Design review of an antibody Fv against a Bacillota helix-turn-helix protein

Target, a helix-turn-helix protein from Bacillota (possibly one domain of it): MSYIALNTKRLIQSKGLKQKRVAEKAGYNPKKFSDMLNGRKLITADDVLPIAEALEVSANDLLKRPNDIVIKSED

Starting Fv: VH: QVQLVQSGAEVKKPGASVKVSCKAFGYTFTDYDMHWVRQAPGQGLEWVGWINLQVGLTNYAQKFQGRVTMTRDTSISTAYMELSRLRSDDTAVYYCAREDLGDGPLDIWGQGTMVTVSS VL: DIQMTQSPSSVSASVGDRVTIACRASESIEDDLNWYQQRPGKAPQLLIYAASKLQSGVPSRFSGSGSGTDFTLTINSLQPEDFATYYCQQDLMILLTFGGGTKLEIK

Co-folded model of the target and the binder:
Amino acid sequence: MSYIALNTKRLIQSKGLKQKRVAEKAGYNPKKFSDMLNGRKLITADDVLPIAEALEVSANDLLKRPNDIVIKSED
Amino acid sequence: QVQLVQSGAEVKKPGASVKVSCKAFGYTFTDYDMHWVRQAPGQGLEWVGWINLQVGLTNYAQKFQGRVTMTRDTSISTAYMELSRLRSDDTAVYYCAREDLGDGPLDIWGQGTMVTVSS
Amino acid sequence: DIQMTQSPSSVSASVGDRVTIACRASESIEDDLNWYQQRPGKAPQLLIYAASKLQSGVPSRFSGSGSGTDFTLTINSLQPEDFATYYCQQDLMILLTFGGGTKLEIK
């Protein structure tokens, strides 16, 4: 899973946002955005800034290595 | 056909736990999020929580925080809700309902699972 | 949390009547408002999403309107199968909230 995809999902969850609304704010079709976050479509460097702006975070917040990707899943 | 099928009714004593299952048919399980909603007899609908089915991220209503755990097994397209330290006011029908990541509404609901908590 | 206030809590009506149900959000939810029908002993079913969009298979006598904080479900020419409880629900955020419900009873 892409670091950007995981960081984006975590930010959406922690902010309590709907993924559909984030997609629209970032300028994406919601289905395309879902495919990007689930690994069915590529996330490129050009996608980082629109996503970061939609989440009101820095581009670095999306690019950084996740500290605990699978640690203590509630599964 | 697209549907959610839940496990059968449960009768529990106060202090016990219950785990309700919700199996998806006819669609790609991880393309949707899952919500759990309960309804006490004669009462309205109450949101319990949400789970992202691909990664397993969760959000719970504050009143259930610390007593509810939502999980899933993607290999069998099944979501689970476990509620612990049951008390009589947890008596309710528990529903699972899917949310399309692209559409937003709860378009398909399970049939409901009655959980009765009595001494 | 976004609170949803639904009124009336119950209404009695006759077949053929026009019925209007109101739903008010404690803060703007734009058009992120859904309506559900629940018949006795059954799971809720989606009627209307995005405030005004009819779910597939729902009769055209159902309509929704509103945006921001004030929303309305209208049933034109009430049919026997429409006697049920109706819930509004916001989905602006992951945390969902429902209105208290409106029970529609036959007069």

The site was a lysine- and arginine-rich surface of helices and connecting loops. All structures and binding effects described here were inferred by computation, not observed in experiments. Binder residues carry a VH or VL label and are numbered sequentially along each chain; unlabelled residues belong to the target.

In the starting model, CDR-H2 lay across the helix bearing Lys9, Arg10 and Gln13. CDR-H3 met the stretch from Lys18 to Lys20, and CDR-L3 followed the loop at Gly16 and Leu17. Salt bridges joined VH Asp31 to Arg40, VH Glu99 to Lys18, VL Glu30 and VL Asp32 to Arg21, and the framework residue VH Arg72 to Asp75.

With VL Asp91Leu, in CDR-L3, predicted binding was weaker than for the starting design. The aspartate had only grazed target Lys18, yet the leucine variant could not be placed reliably on the target. So marginal a contact does not explain the loss, although a negative charge may have been useful near this basic patch. The starting design remained the current lead.

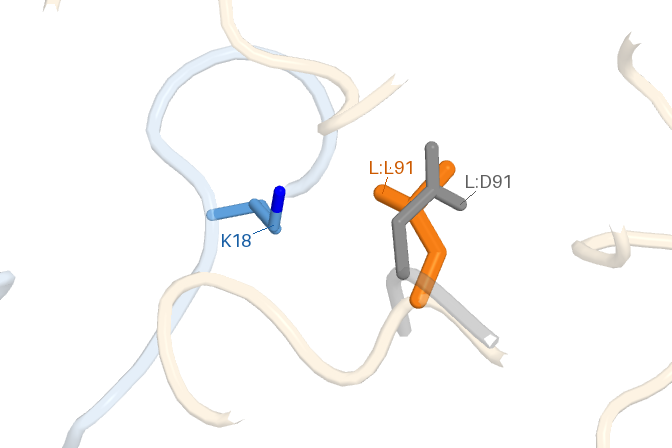
VL Asp91Leu is overlaid on the earlier design's pose beside target Lys18, with the old side chain in gray, the new one in orange and the target residue in blue. Throughout, dashed lines are the polar contacts of just the one model drawn; the text follows the consensus of the predictions, so the two can differ.

VH Gly102Glu, in CDR-H3, brought a large predicted gain and became the current lead. Glycine had scarcely reached target Lys20 and Pro30, whereas glutamate rested against Pro30 and Lys31. Elsewhere, VL Asp32 gained a salt bridge to Lys20, and VH Gln54 lost its hydrogen bond to the Asn38 backbone. The new side chain probably filled unused space while bringing a complementary charge, though it formed no salt bridge itself.

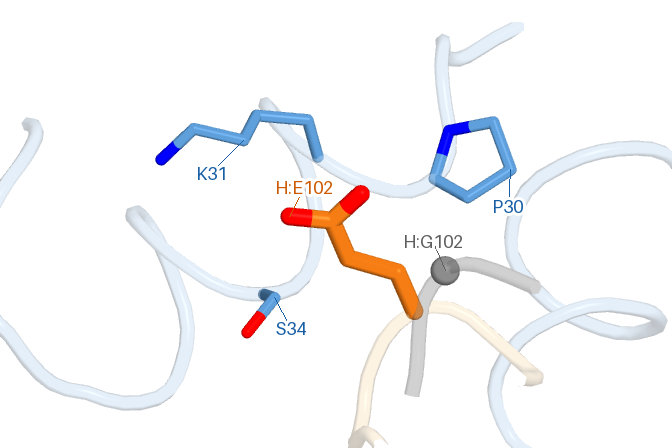
VH Gly102Glu is shown with target Pro30, Lys31 and Ser34.

The CDR-H2 replacement VH Leu57Thr was predicted to be severely damaging and was dropped. Leucine had lain against target Lys9, Arg10 and Gln13, and with threonine no dependable binding arrangement emerged. The hydrocarbon stems of those target side chains can support nonpolar packing, and a shorter, more polar residue probably could not cover them.

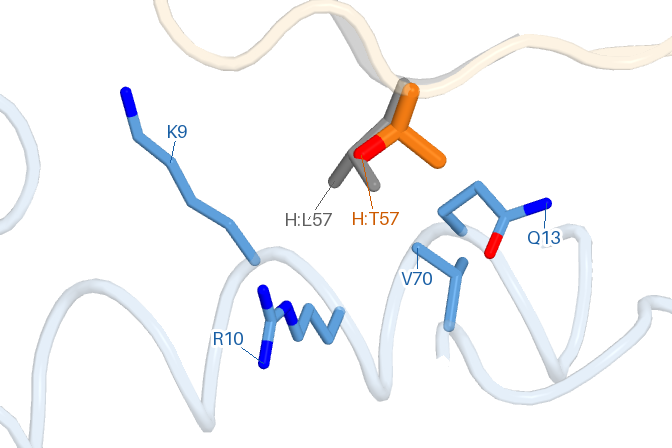
VH Leu57Thr is overlaid on the earlier design's pose with target Lys9, Arg10, Gln13 and Val70.

Predicted binding was also much weaker for VH Asp31Asn + VH Asn59Leu. In the current lead, the CDR-H1 aspartate formed a salt bridge with target Arg40, and the CDR-H2 asparagine hydrogen-bonded to both the backbone and side chain of Gln13. The variant removed the charge from one and the polar amide from the other, and its placement was uncertain. Either replacement, or both, could have caused the loss.

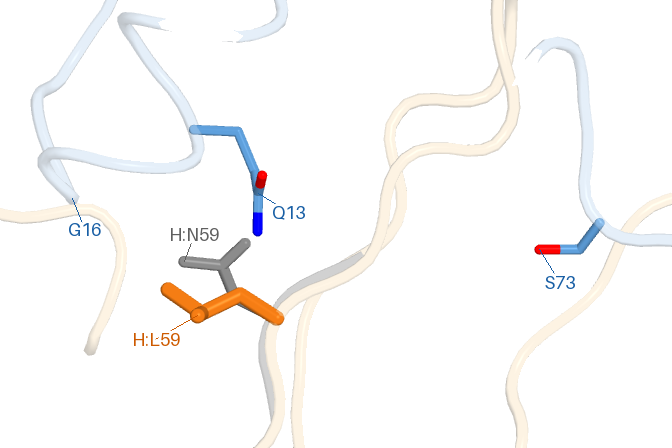
VH Asn59Leu appears beside target Gln13, Gly16 and Ser73.

VL Asp91Tyr + VL Ile94Gln, both in CDR-L3, produced a large predicted loss. VL Asp91 had a salt bridge to target Lys20 in the current lead, while VL Ile94 nestled against Gly16 and Leu17 and shared a backbone-to-backbone hydrogen bond with Gly16. The variant gave no trustworthy model of the complex. Lost charge, added bulk and poorer nonpolar packing were all plausible causes that this pair could not separate.

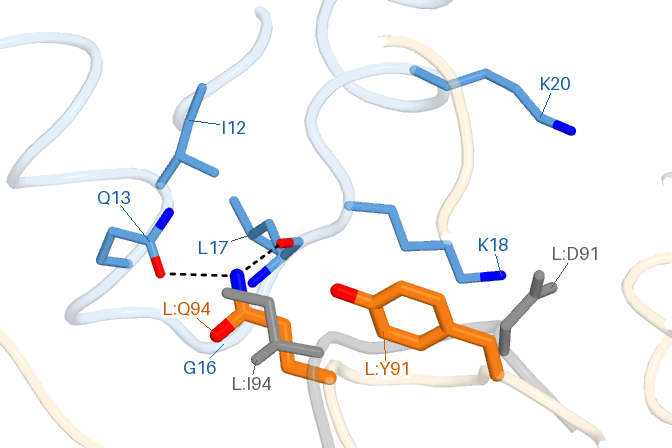
VL Ile94Gln and VL Asp91Tyr are shown among target Ile12, Gln13, Gly16, Leu17, Lys18 and Lys20.

Shortening a CDR-H3 acid through VH Glu99Asp weakened predicted binding, so glutamate was kept. Both residues formed a salt bridge with target Lys18, and the contacts therefore do not account for the difference. Glutamate's extra methylene may have allowed the same pairing with better geometry.

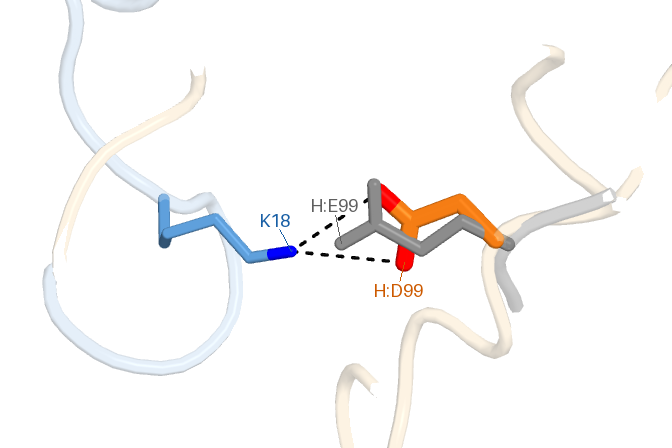
VH Glu99Asp is drawn next to target Lys18.

VH Asn59Asp was likewise predicted to be damaging. The asparagine's hydrogen bonds to target Gln13 disappeared, leaving the aspartate in only faint contact. The two residues are nearly identical in shape, but the aspartate side chain cannot donate a hydrogen bond. That ability apparently mattered more here than a charge opposite to the target's.

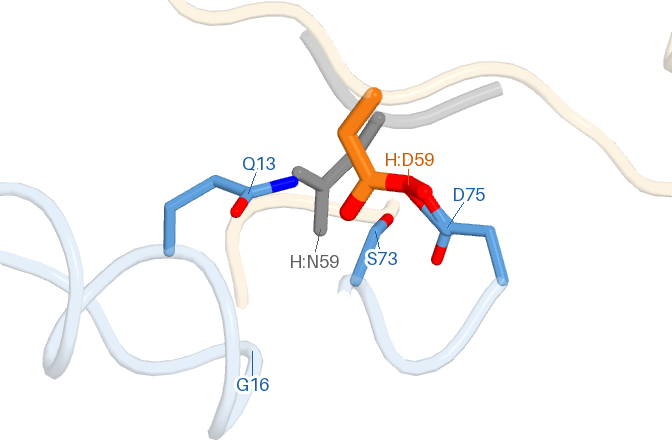
VH Asn59Asp is shown with target Gln13, Gly16, Ser73 and Asp75.

For VH Glu102Gln + VL Asp91Tyr, predicted binding was far weaker, and the current lead stood. The glutamate had leaned on target Pro30 and Lys31, and the aspartate had paired with Lys20. With both charges gone, the Fv found no well-defined position. VL Asp91Tyr had now appeared in two heavy losses, which made it suspect, but neither variant isolated it.

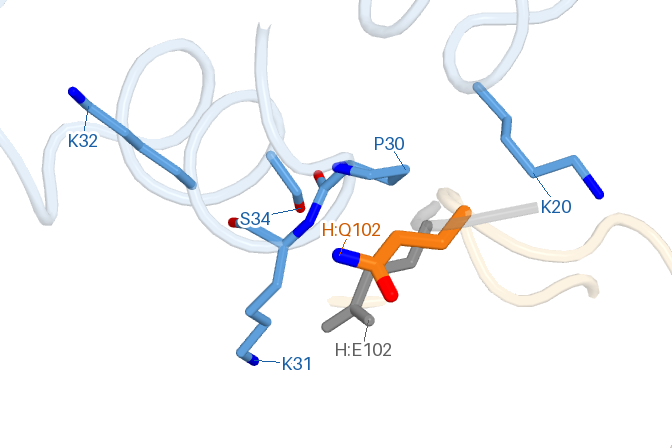
VH Glu102Gln appears with target Lys20, Pro30, Lys31, Lys32 and Ser34.

A large predicted loss followed VH Asn52Trp in CDR-H2. Asparagine had only brushed target Lys9, and the tryptophan variant was modelled too uncertainly to assign new contacts. Sparse contact does not necessarily mean spare room, and the indole ring may have crowded the target helix or distorted its own loop.

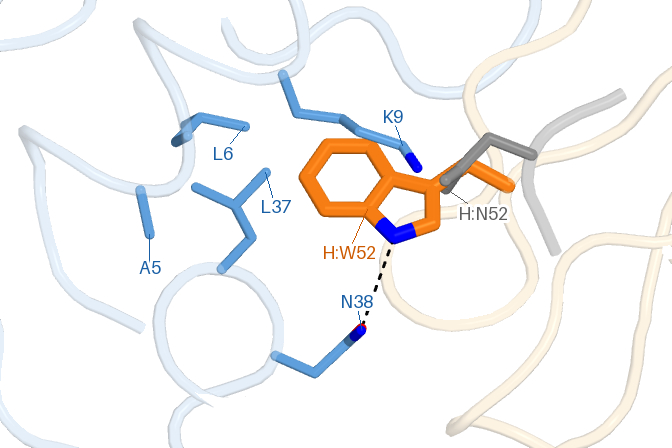
VH Asn52Trp is shown near target Ala5, Leu6, Lys9, Leu37 and Asn38.

VL Met93Asp, in CDR-L3, was predicted to be highly damaging. Methionine had covered target Gly16, and no convincing complex was obtained with aspartate. Glycine presents mostly backbone, which probably suited a flexible, nonpolar neighbour better than a short carboxylate that is costly to remove from water.

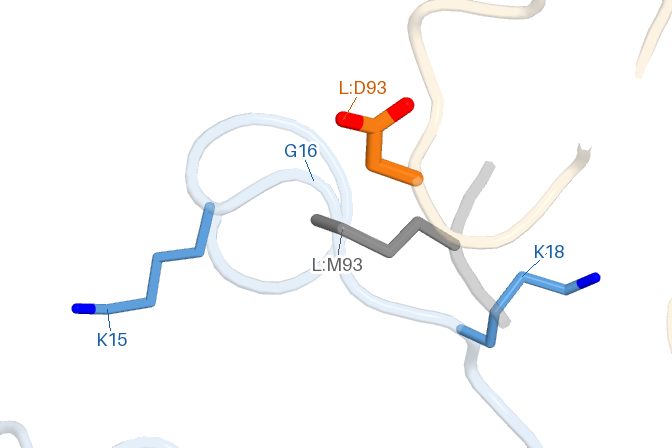
VL Met93Asp is drawn with target Lys15, Gly16 and Lys18.

The pair VH Gln54Asn + VL Asp91Trp made predicted binding much weaker. The CDR-H2 glutamine had touched target Met1 and Asn38 and hydrogen-bonded to Lys9, while the aspartate had held Lys20. The variant's contacts could not be established. Shorter reach at the first position or a bulky neutral ring at the second might have been responsible.

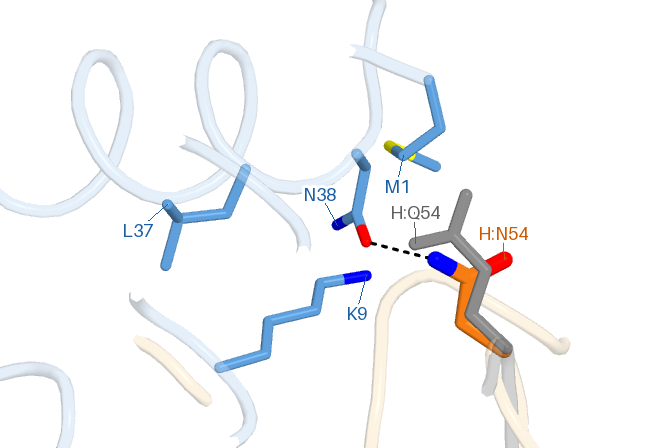
VH Gln54Asn appears beside target Met1, Lys9, Leu37 and Asn38.

VH Asn59His resulted in a large predicted loss. In place of the asparagine's hydrogen bonds to target Gln13, there was no reliable arrangement to inspect. Histidine can both donate and accept hydrogen bonds, so together with the aspartate result this suggested that the size and geometry of the amide mattered as well as its chemistry.

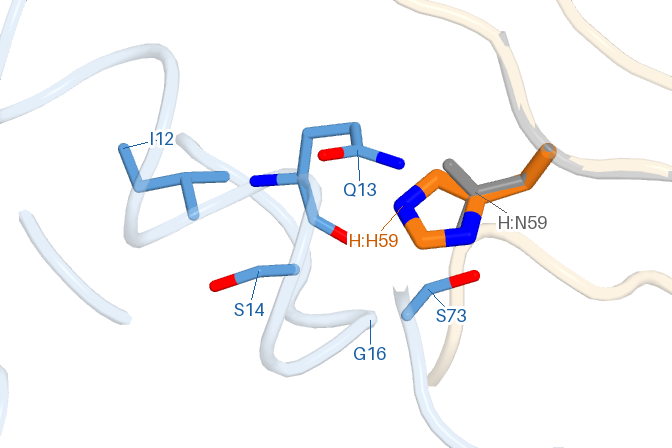
VH Asn59His is overlaid on the earlier design's pose with target Ile12, Gln13, Ser14, Gly16 and Ser73.

With VH Glu102Phe, predicted binding was weaker, and glutamate stayed. Phenylalanine lay against target Pro30 and Lys31 just as glutamate had, so a change of partners did not explain the result. The likeliest inference was that glutamate offered more than bulk, perhaps through longer-range attraction to the surrounding target lysines.

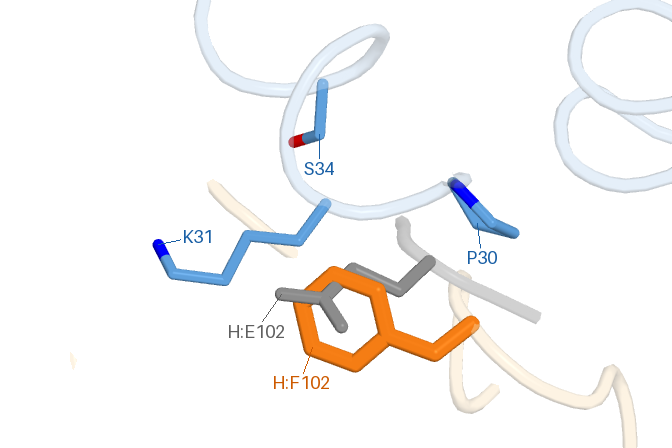
VH Glu102Phe is shown against target Pro30, Lys31 and Ser34.

VH Asn52Asp was predicted to be advantageous and joined VH Gly102Glu in the current lead. A glancing contact with target Lys9 became a salt bridge. VH Val55 also gained packing against that lysine, while VH Gln54 lost its hydrogen bond to it. Aspartate appeared to fit because it placed a charge beside a suitable partner without the bulk that tryptophan had added.

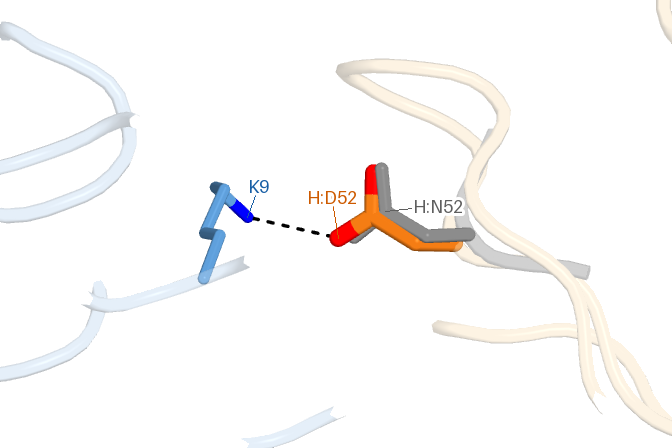
VH Asn52Asp is drawn beside target Lys9.

VH Glu99Trp + VL Ile94Trp led to a steep predicted loss and was not retained. The glutamate had both packed against target Lys18 and formed a salt bridge with it. The isoleucine had fitted against Gly16 and Leu17, with its backbone hydrogen-bonded to Gly16. The variant could not be positioned with confidence. The missing charge or crowding by either ring could have explained this.

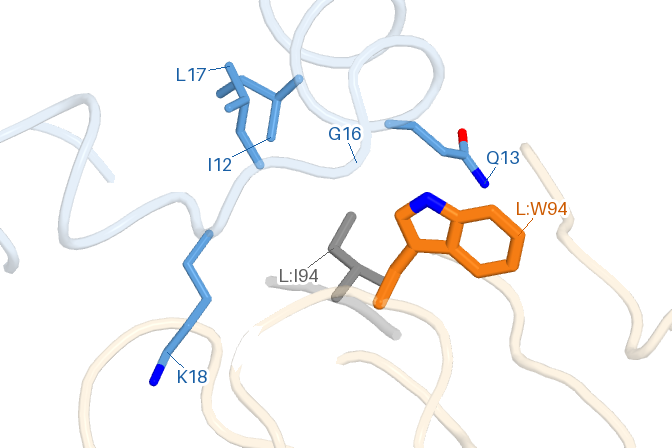
VL Ile94Trp appears among target Ile12, Gln13, Gly16, Leu17 and Lys18.

Predicted binding was stronger with VH Gln54Met + VH Asp103Thr, and both were carried into the current lead. Methionine kept the glutamine's contacts with target Met1 and Asn38 and added packing against Lys9. In CDR-H3, the backbone hydrogen bond from VH Asp103 to Lys20 gave way to a slight touch from threonine, while the backbone of VH Gly104 gained a hydrogen bond to Lys18. Better nonpolar packing, a small adjustment of CDR-H3, or both may have provided the gain.

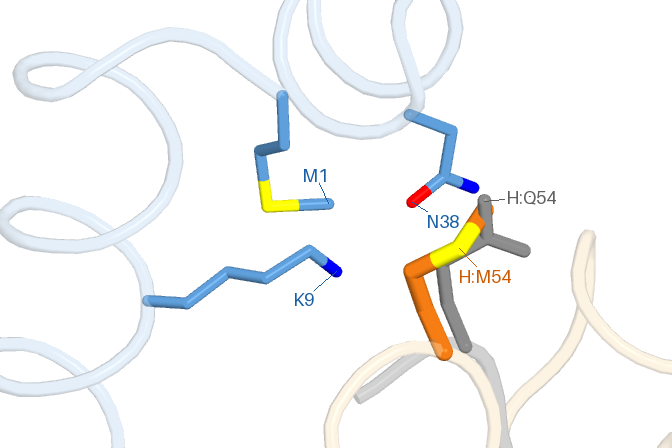
VH Gln54Met is shown with target Met1, Lys9 and Asn38.

VH Asp52Ser was predicted to be strongly damaging, and aspartate was retained. Serine hardly reached target Lys9, so the salt bridge vanished, and VL Asp91 also lost the packing it now had against Lys18. Since neutral asparagine had also fared worse than aspartate, the charge at this position seemed to matter beyond small size and polarity.

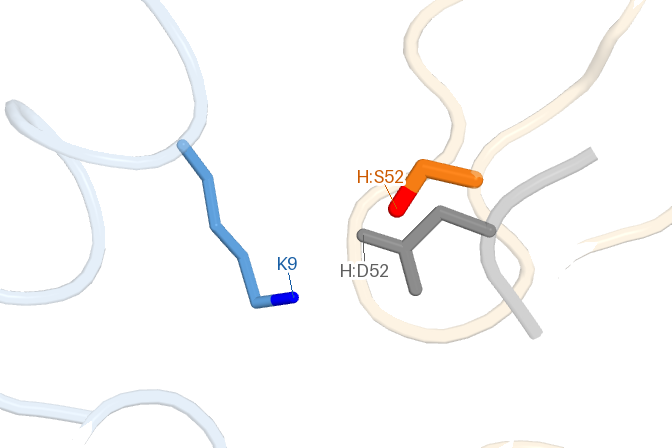
VH Asp52Ser is drawn next to target Lys9.

The best design overall carried VH Asn52Asp + VH Gln54Met + VH Gly102Glu + VH Asp103Thr, with VL unchanged. Its predicted binding was much stronger than that of the starting Fv, and its interface was modelled with confidence.

Final Fv: VH: QVQLVQSGAEVKKPGASVKVSCKAFGYTFTDYDMHWVRQAPGQGLEWVGWIDLMVGLTNYAQKFQGRVTMTRDTSISTAYMELSRLRSDDTAVYYCAREDLETGPLDIWGQGTMVTVSS VL: DIQMTQSPSSVSASVGDRVTIACRASESIEDDLNWYQQRPGKAPQLLIYAASKLQSGVPSRFSGSGSGTDFTLTINSLQPEDFATYYCQQDLMILLTFGGGTKLEIK

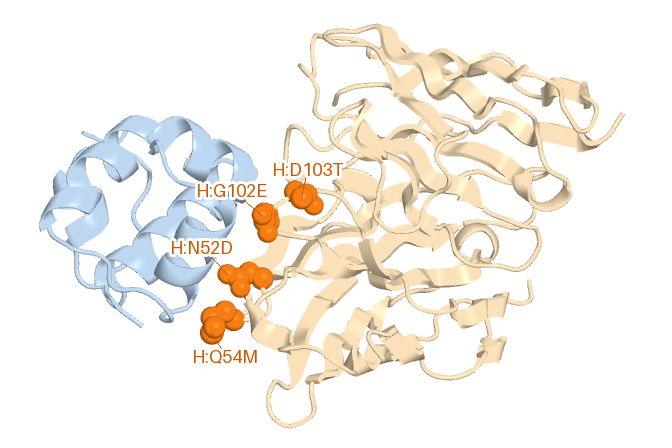
The whole final complex is shown with the target in pale blue, the binder in pale orange and the side chains that differ from the start as orange spheres.

Against this target, the predictions favored acidic side chains placed beside particular basic residues. These were VH Asp52 at Lys9, VH Glu99 at Lys18, where the longer acid did better, and VH Glu102 against Lys31, where glutamate outperformed both glycine and phenylalanine. VL Asp91 was best left in place near Lys18 and Lys20, although only leucine was tested there alone. The final model also paired VH Asp31 with Arg40, VL Glu30 with Arg21, and VL Asp32 with Lys20 and Arg21, but their individual contributions were not tested.

Between the charges, the predictions favored nonpolar packing and a well-fitted amide. VH Leu57 covered the helix from Lys9 to Gln13, VL Met93 covered Gly16, and VH Asn59 hydrogen-bonded to Gln13. VH Met54 near Met1 and VL Ile94 along Gly16 and Leu17 fitted this pattern, though their evidence came only from paired replacements. The changes to avoid, by these predictions, were shortening VH Leu57 or VH Glu99, putting a bulky or neutral residue at VH position 52, replacing VH Asn59, and adding an acid where the immediate partner was Gln13 or Gly16. No variant that introduced an aromatic ring gave a predicted gain.